# Review of edits to a minibinder against an Actinomycetes transcriptional regulator

Target, a transcriptional regulator from Actinomycetes: MLLNLEQQTEGRGVGAVRLGVPVHSRRCVLRQQIGAFIEHRLGDPELTPAAIAEAHHISVRYLYQVFDTHQMTVAAWIRHCRLEHCHRDLADPRLRTRSIRAIASRWGFSDAAHFSRAFRAAYGMSPSDHRQLALGHG

Starting binder: MTKEQVIASFRRSVEEAFDDFERKMKKAGSSRSKRKALKDLMLDLNFYAFVFRRNMSAAIAAEQ

Folding the sequences together gives this model.
Amino acid sequence: MLLNLEQQTEGRGVGAVRLGVPVHSRRCVLRQQIGAFIEHRLGDPELTPAAIAEAHHISVRYLYQVFDTHQMTVAAWIRHCRLEHCHRDLADPRLRTRSIRAIASRWGFSDAAHFSRAFRAAYGMSPSDHRQLALGHG
Amino acid sequence: MTKEQVIASFRRSVEEAFDDFERKMKKAGSSRSKRKALKDLMLDLNFYAFVFRRNMSAAIAAEQ
């Protein structure tokens, strides 16, 4: 429920980092809700900024304002999360026989060349090289 | 990654993104296809800039 997003917060982040929980900042609560929504839907190729905005009853412009707070766009965050899951799966011995394409597809990447480029940009090596290093090839 | 590797990776990623864009523009038969190619390029560049900042920050921190 987004009702908490309409409440004014008095805490403006006081004590939120070390001494207490975040107070009811509308943008902070919404960002947390959107973050969880994204995390649970990373494998969905229909996970777009428009779909996220629709699900949370906000404009796409406001969605970008919520995420345009010093760090990254929502689109960049989605790609980052997808890559982190691929990075973890490629290092998982239980998934050793799963193709790299299958791992990428599970997390929402439909273009193998695009995945490989994004992965190399993020981690400095190809998905194949990462798997070989992580699984301890002798 | 070293600072030099971070820079080289960023340059390569940007070059590949423009190569992909140019290829899409040559194949595009409609304004819709051209606008999509531009949107794809801008999404890639925004992501590579984010990655560069994170990786460069980590490389700088690793000097200490």

All structures and all effects on binding were computed, not measured.

1. The starting design was the first reference, the best design so far against which a variant was judged. F47L shortened a side chain on binder helix 2 that had rested against target A76, R79, H80, L83 and A118. The edit appeared highly detrimental to predicted binding. The variant could not be placed reliably on the target, so its contacts offered no explanation.

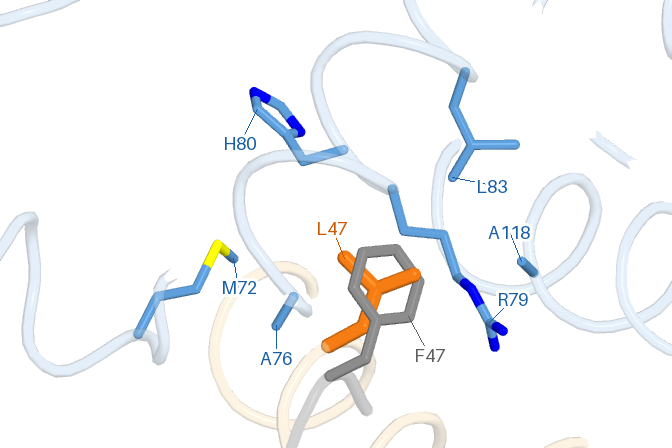
F47L near target M72, A76, R79, H80, L83 and A118, with the old side chain gray, the new one orange and target residues blue. These views use one predicted model apiece and draw its polar contacts as dashes; the text follows the consensus of the predictions, so the two can differ.

2. In S9N/M42L/V51N, S9 on binder helix 1 had only grazed target R120 and A121. On helix 2, M42 had lacked a lasting contact and V51 had lain against target A121 and A122. Predicted affinity improved, and this variant became the reference. N9 hydrogen-bonded to the backbone of target R120 and A121, N51 kept valine's partners, and L42 stayed unengaged, while binder E16 lost its salt bridge to target R120. The backbone bonds plausibly helped, though no edit was tested alone.

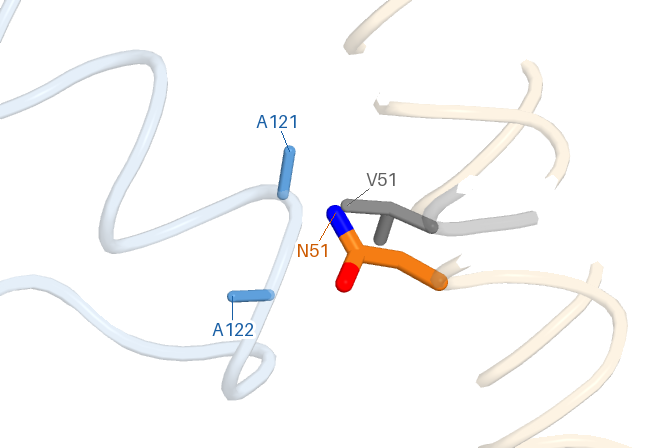
V51N beside target A121 and A122.

3. N55I replaced a helix 2 amide that had hydrogen-bonded to the backbone of target A122. Introduced into the reference, it produced a large loss in predicted binding. I55 merely brushed target A121, A122 and G124, and binder N9 traded its backbone bonds for bonding to target G124. Isoleucine's side chain cannot hydrogen-bond, which probably loosened this region.

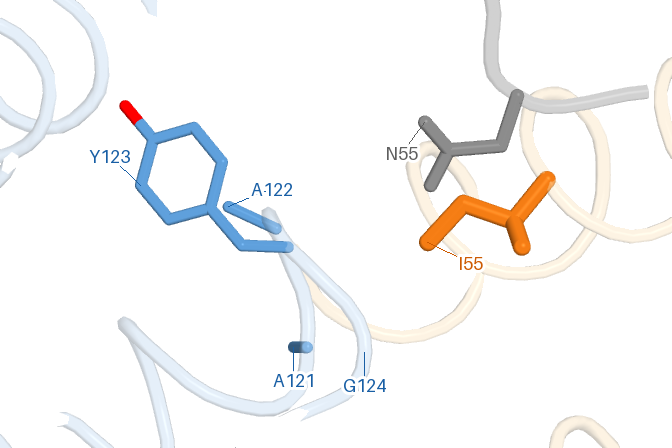
N55I beside target A121, A122, Y123 and G124.

4. L43M/N46F/F47D altered helix 2, where L43 had touched target A75, A76 and R79, N46 had bonded to the target T73 backbone, and F47 had covered the patch around target R79. The edits left the modelled binder far less sticky. D47 formed a salt bridge with target R79, but M43 made only glancing contact and F46 none that lasted. Lost packing and hydrogen bonding may both have contributed.

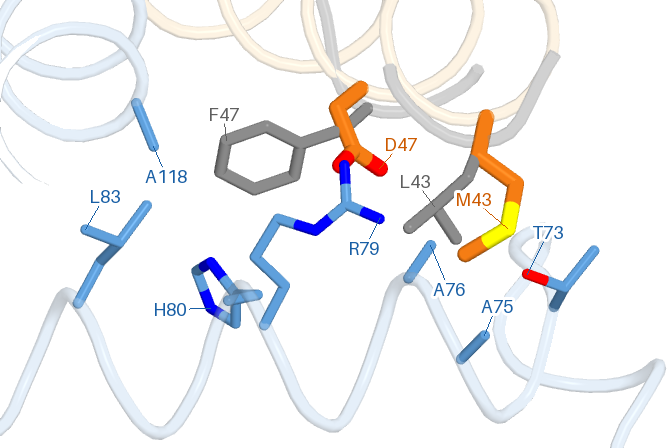
F47D and L43M with target T73, A75, A76, R79, H80, L83 and A118.

5. N55H put a polar ring in place of the asparagine bonded to the target A122 backbone. It was a predicted setback for binding. H55 bonded to the backbone of target A121 and A122, while binder F50 lost contact with target H80. Hydrogen bonding alone was apparently insufficient, perhaps because the larger ring shifted the helix.

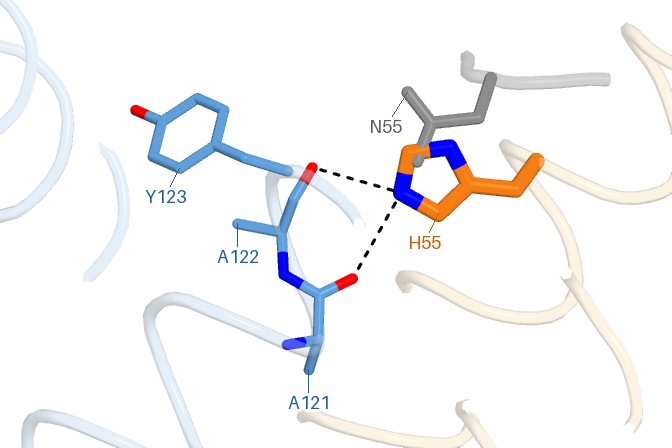
N55H beside target A121, A122 and Y123.

6. F47E put an acid where the ring had met target A76, R79, H80, L83 and A118. It appeared detrimental to computed binding. E47 kept only R79, now with a salt bridge, and binder S13 gained contact with target A121. The ion pair may not have repaid the cost of stripping water from a carboxylate beside a partly nonpolar patch.

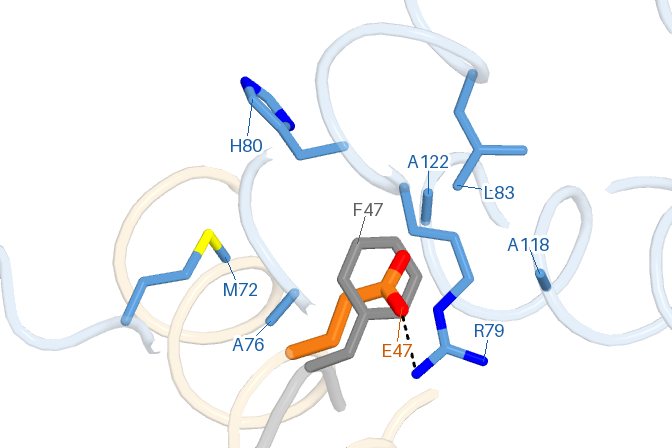
F47E with target M72, A76, R79, H80, L83, A118 and A122.

7. In M1Y/N46E/F50H, the binder's N-terminal M1 had touched target G124, N46 had bonded to the target T73 backbone, and F50 on helix 2 had rested on target M72 and H80. Predicted affinity declined steeply from the reference. Y1 added target Y123 and E46 engaged target M72 and T73, but H50 lost target H80 and binder N9 lost its bond to target A121. Those losses may have outweighed the gains, with no single edit clearly responsible.

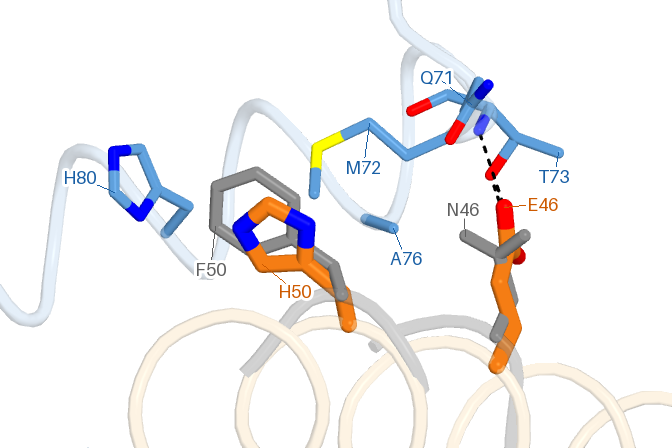
N46E and F50H with target Q71, M72, T73, A76 and H80.

8. M1R/D20G/R53H replaced the methionine beside target G124, a helix 1 aspartate paired with target R117, and a helix 2 arginine hydrogen-bonded to target Q71. Together they produced a large loss in modelled binding. R1 lay against target Y123, while G20 and H53 held no stable contact. Glycine could also have weakened helix 1, but the effects were inseparable.

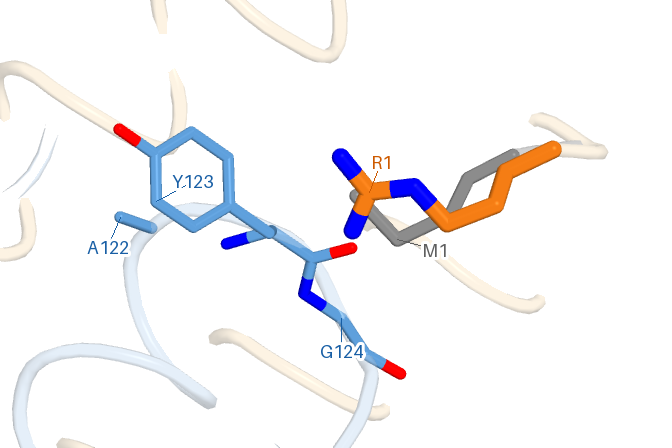
M1R near target A122, Y123 and G124.

9. In R12K/F47Y/F50L, R12 on helix 1 had lain against the like-charged target R120, F47 against the patch around target R79, and F50 against target M72 and H80. The edits rendered the binder much less sticky in the prediction. K12 kept the like-charge contact, Y47 lost target A118, and L50 lost target H80. A poorer fit along helix 2 was a possible cause.

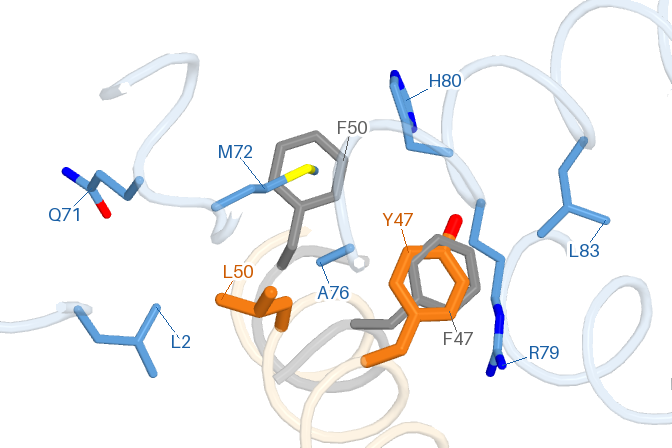
F47Y and F50L with target L2, Q71, M72, A76, R79, H80 and L83.

10. N9G removed the helix 1 side chain that had bonded to the backbone of target R120 and A121. It was a major setback for predicted binding. G9 made no persistent contact, and binder F50 came away from target H80. This suggested that the amide's bonds mattered, although glycine's flexibility may have added to the cost.

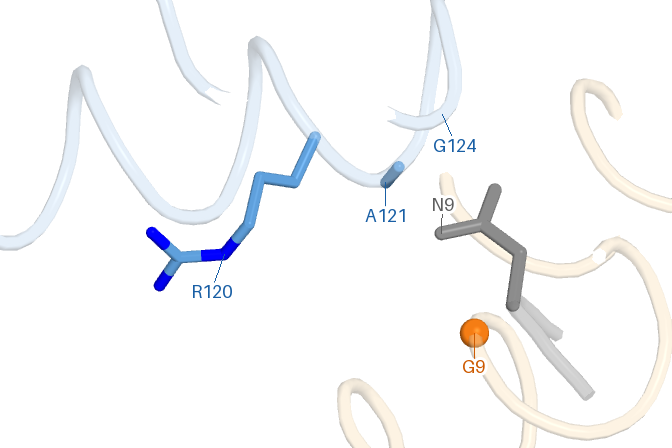
N9G near target R120, A121 and G124.

11. F50M exchanged the ring lying on target M72 and H80 for a flexible nonpolar chain. It appeared inconsequential for predicted binding and was not kept. M50 held target M72 but not H80, and binder E16 regained its salt bridge with target R120. The changes may have offset each other, or the H80 contact may have been dispensable.

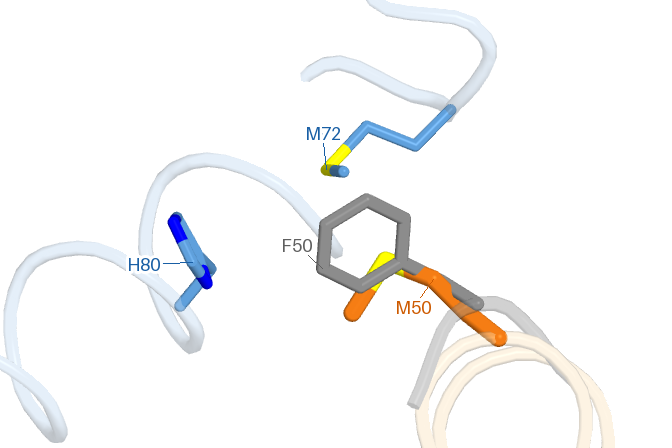
F50M beside target M72 and H80.

12. E16N neutralized a helix 1 residue that had only skimmed target R117. Computed affinity fell below that of the reference. N16 rested against R117, so the contacts did not explain the decline. Glutamate may have supplied longer-range attraction to target R117 and R120.

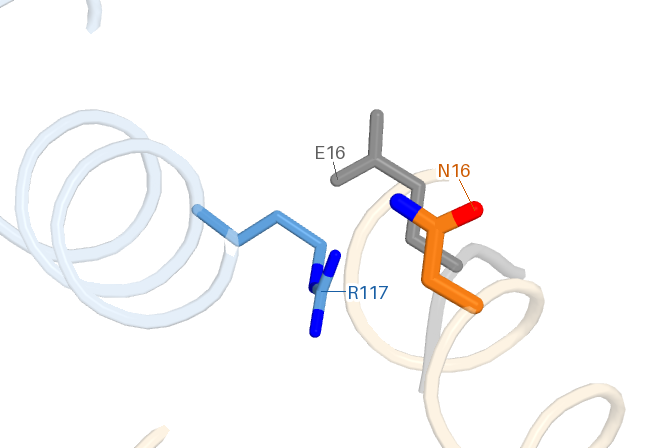
E16N beside target R117.

13. D20V placed a small nonpolar side chain where aspartate had formed a salt bridge with target R117. It produced a gain in predicted binding and was carried into the new reference. V20 packed against the same arginine. An exposed salt bridge often yields little because water competes for both charges, so nonpolar contact may have been worth more here.

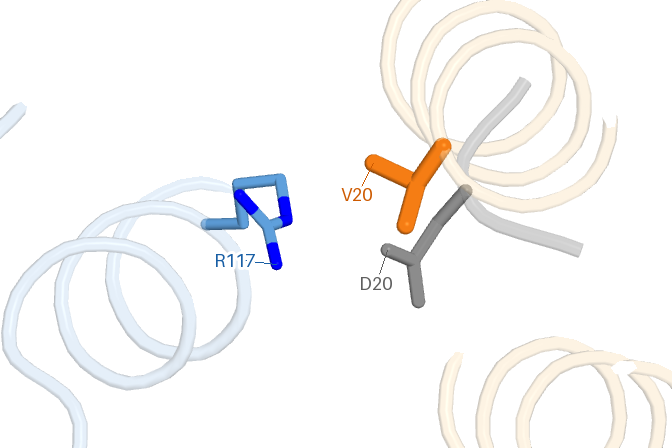
D20V beside target R117.

14. M1E put an acid in the binder's N-terminal loop, where methionine had touched target G124. The modelled binder became far less sticky. E1 found no lasting partner, and the binder sat differently on the target. Methionine's contact may have helped to set the orientation.

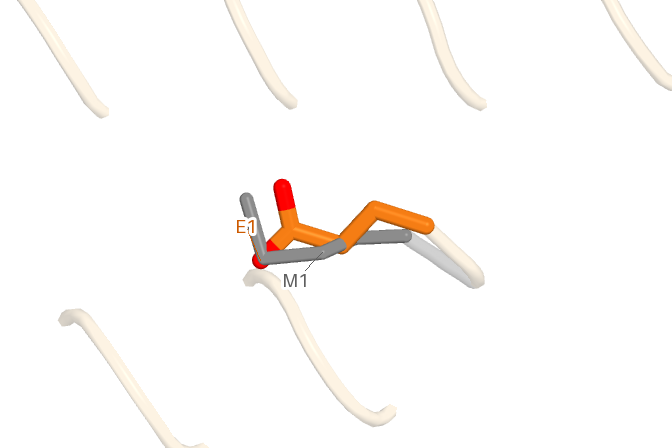
M1E, with the old binder laid onto the new pose and no target residue close enough to be drawn.

15. N55F swapped the amide bonded to the target A122 backbone for an aromatic ring. This was a severe setback for computed binding. F55 touched A122 without bonding, binder N9 lost its bond to target R120, and binder N51 left target A121. As with isoleucine and histidine, the site seemed to prefer a compact polar group.

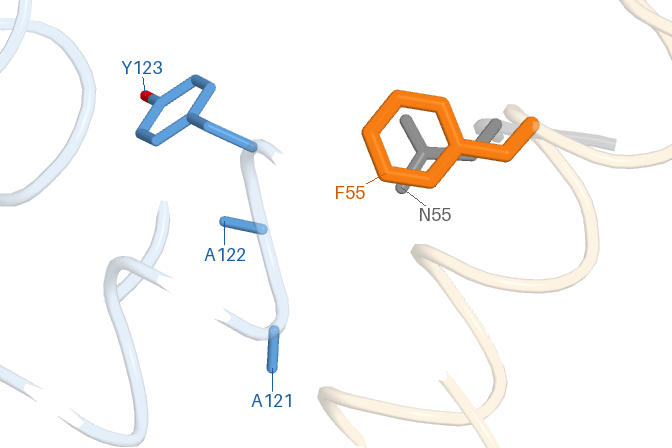
N55F beside target A121, A122 and Y123.

16. N9M put a nonpolar chain in place of the amide bonded to the backbone of target R120 and A121. It appeared strongly detrimental to predicted binding. M9 lay against target A121 and G124, and binder R12 lost its packing on target R120. Taken with N9G, this implied that filling the space could not replace the hydrogen bonds.

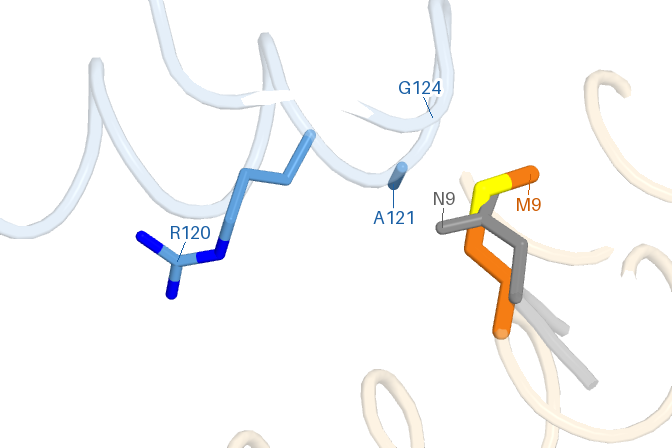
N9M near target R120, A121 and G124.

17. In V20I/F50W/R54H, V20 had touched target R117, F50 had touched target M72 and H80, and R54 on helix 2 had grazed target H80, E84, A122 and Y123. Predicted affinity stayed about level with the reference, which was retained. I20 kept target R117, and W50 added packing and a backbone bond at target H70, but H54 disengaged and binder N51 lost target A121. Gains and losses may have cancelled.

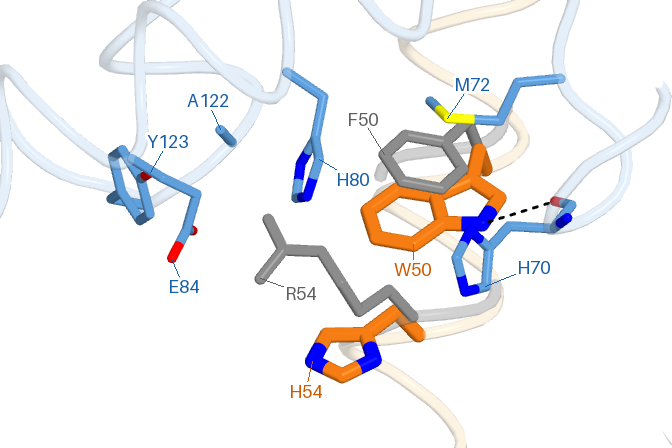
F50W and R54H with target H70, M72, H80, E84, A122 and Y123.

18. F47S put a small polar residue where the ring had met target A76, R79, H80, L83 and A118. It produced a gain in predicted binding, and the variant became the reference. S47 touched only R79, binder S13 gained target A121, and binder N46 lost a hydrogen bond to target T73 while still bonding to its backbone. The contacts did not readily explain the gain. Serine may have let the helices settle without the charge that glutamate brought.

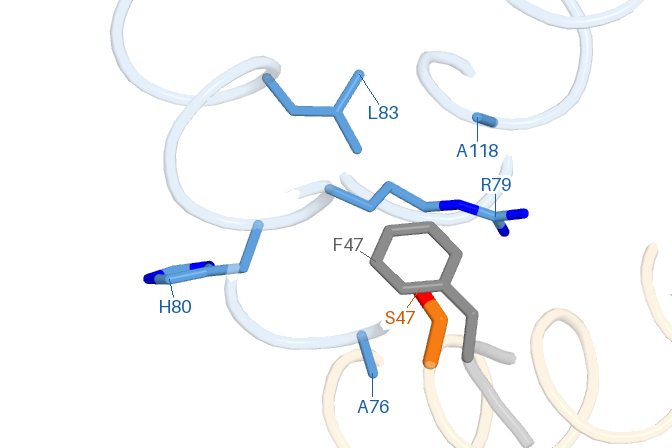
F47S with target A76, R79, H80, L83 and A118.

The best design carried S9N/D20V/M42L/F47S/V51N and was predicted to bind far better than the start, with a confidently modelled interface.

Final binder: MTKEQVIANFRRSVEEAFDVFERKMKKAGSSRSKRKALKDLLLDLNSYAFNFRRNMSAAIAAEQ

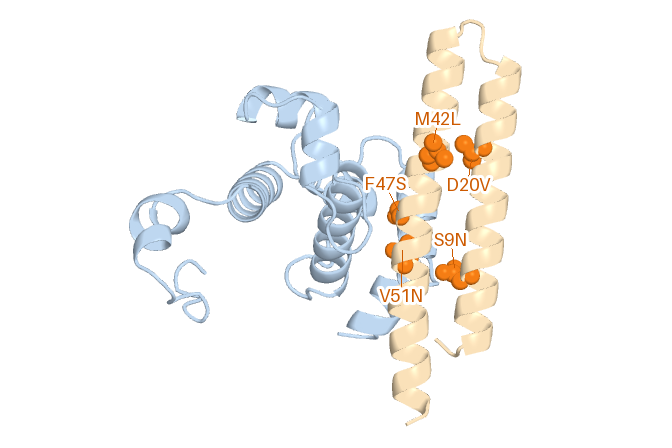
The final complex, with the target pale blue, the binder pale orange and side chains that differ from the start as orange spheres.

The predictions favored compact amides that hydrogen-bonded to the target backbone from R120 to A122. Binder N9 and N55 were the clearest cases, since every replacement fared worse, and N51 bonded to the same stretch in the final model. Facing target R117, valine was preferred to aspartate at binder position 20, while glutamate was preferred to asparagine at 16. Binder M1, against target G124, was best left in place.

On binder helix 2, the predictions favored small, neutral serine at position 47, beside target R79, and a sizeable nonpolar residue such as phenylalanine or methionine at 50, against target M72. Binder L43, D44, N46, Y48, R53 and R54 also made contacts, including salt bridges from D44 to target R79 and from R54 to target E84, but none was tested alone. The binder choices to avoid were glycine or methionine at 9, nonpolar or ring-bearing side chains at 55, leucine or glutamate at 47, and glutamate at 1. A new salt bridge or a broader contact did not by itself signal better predicted binding.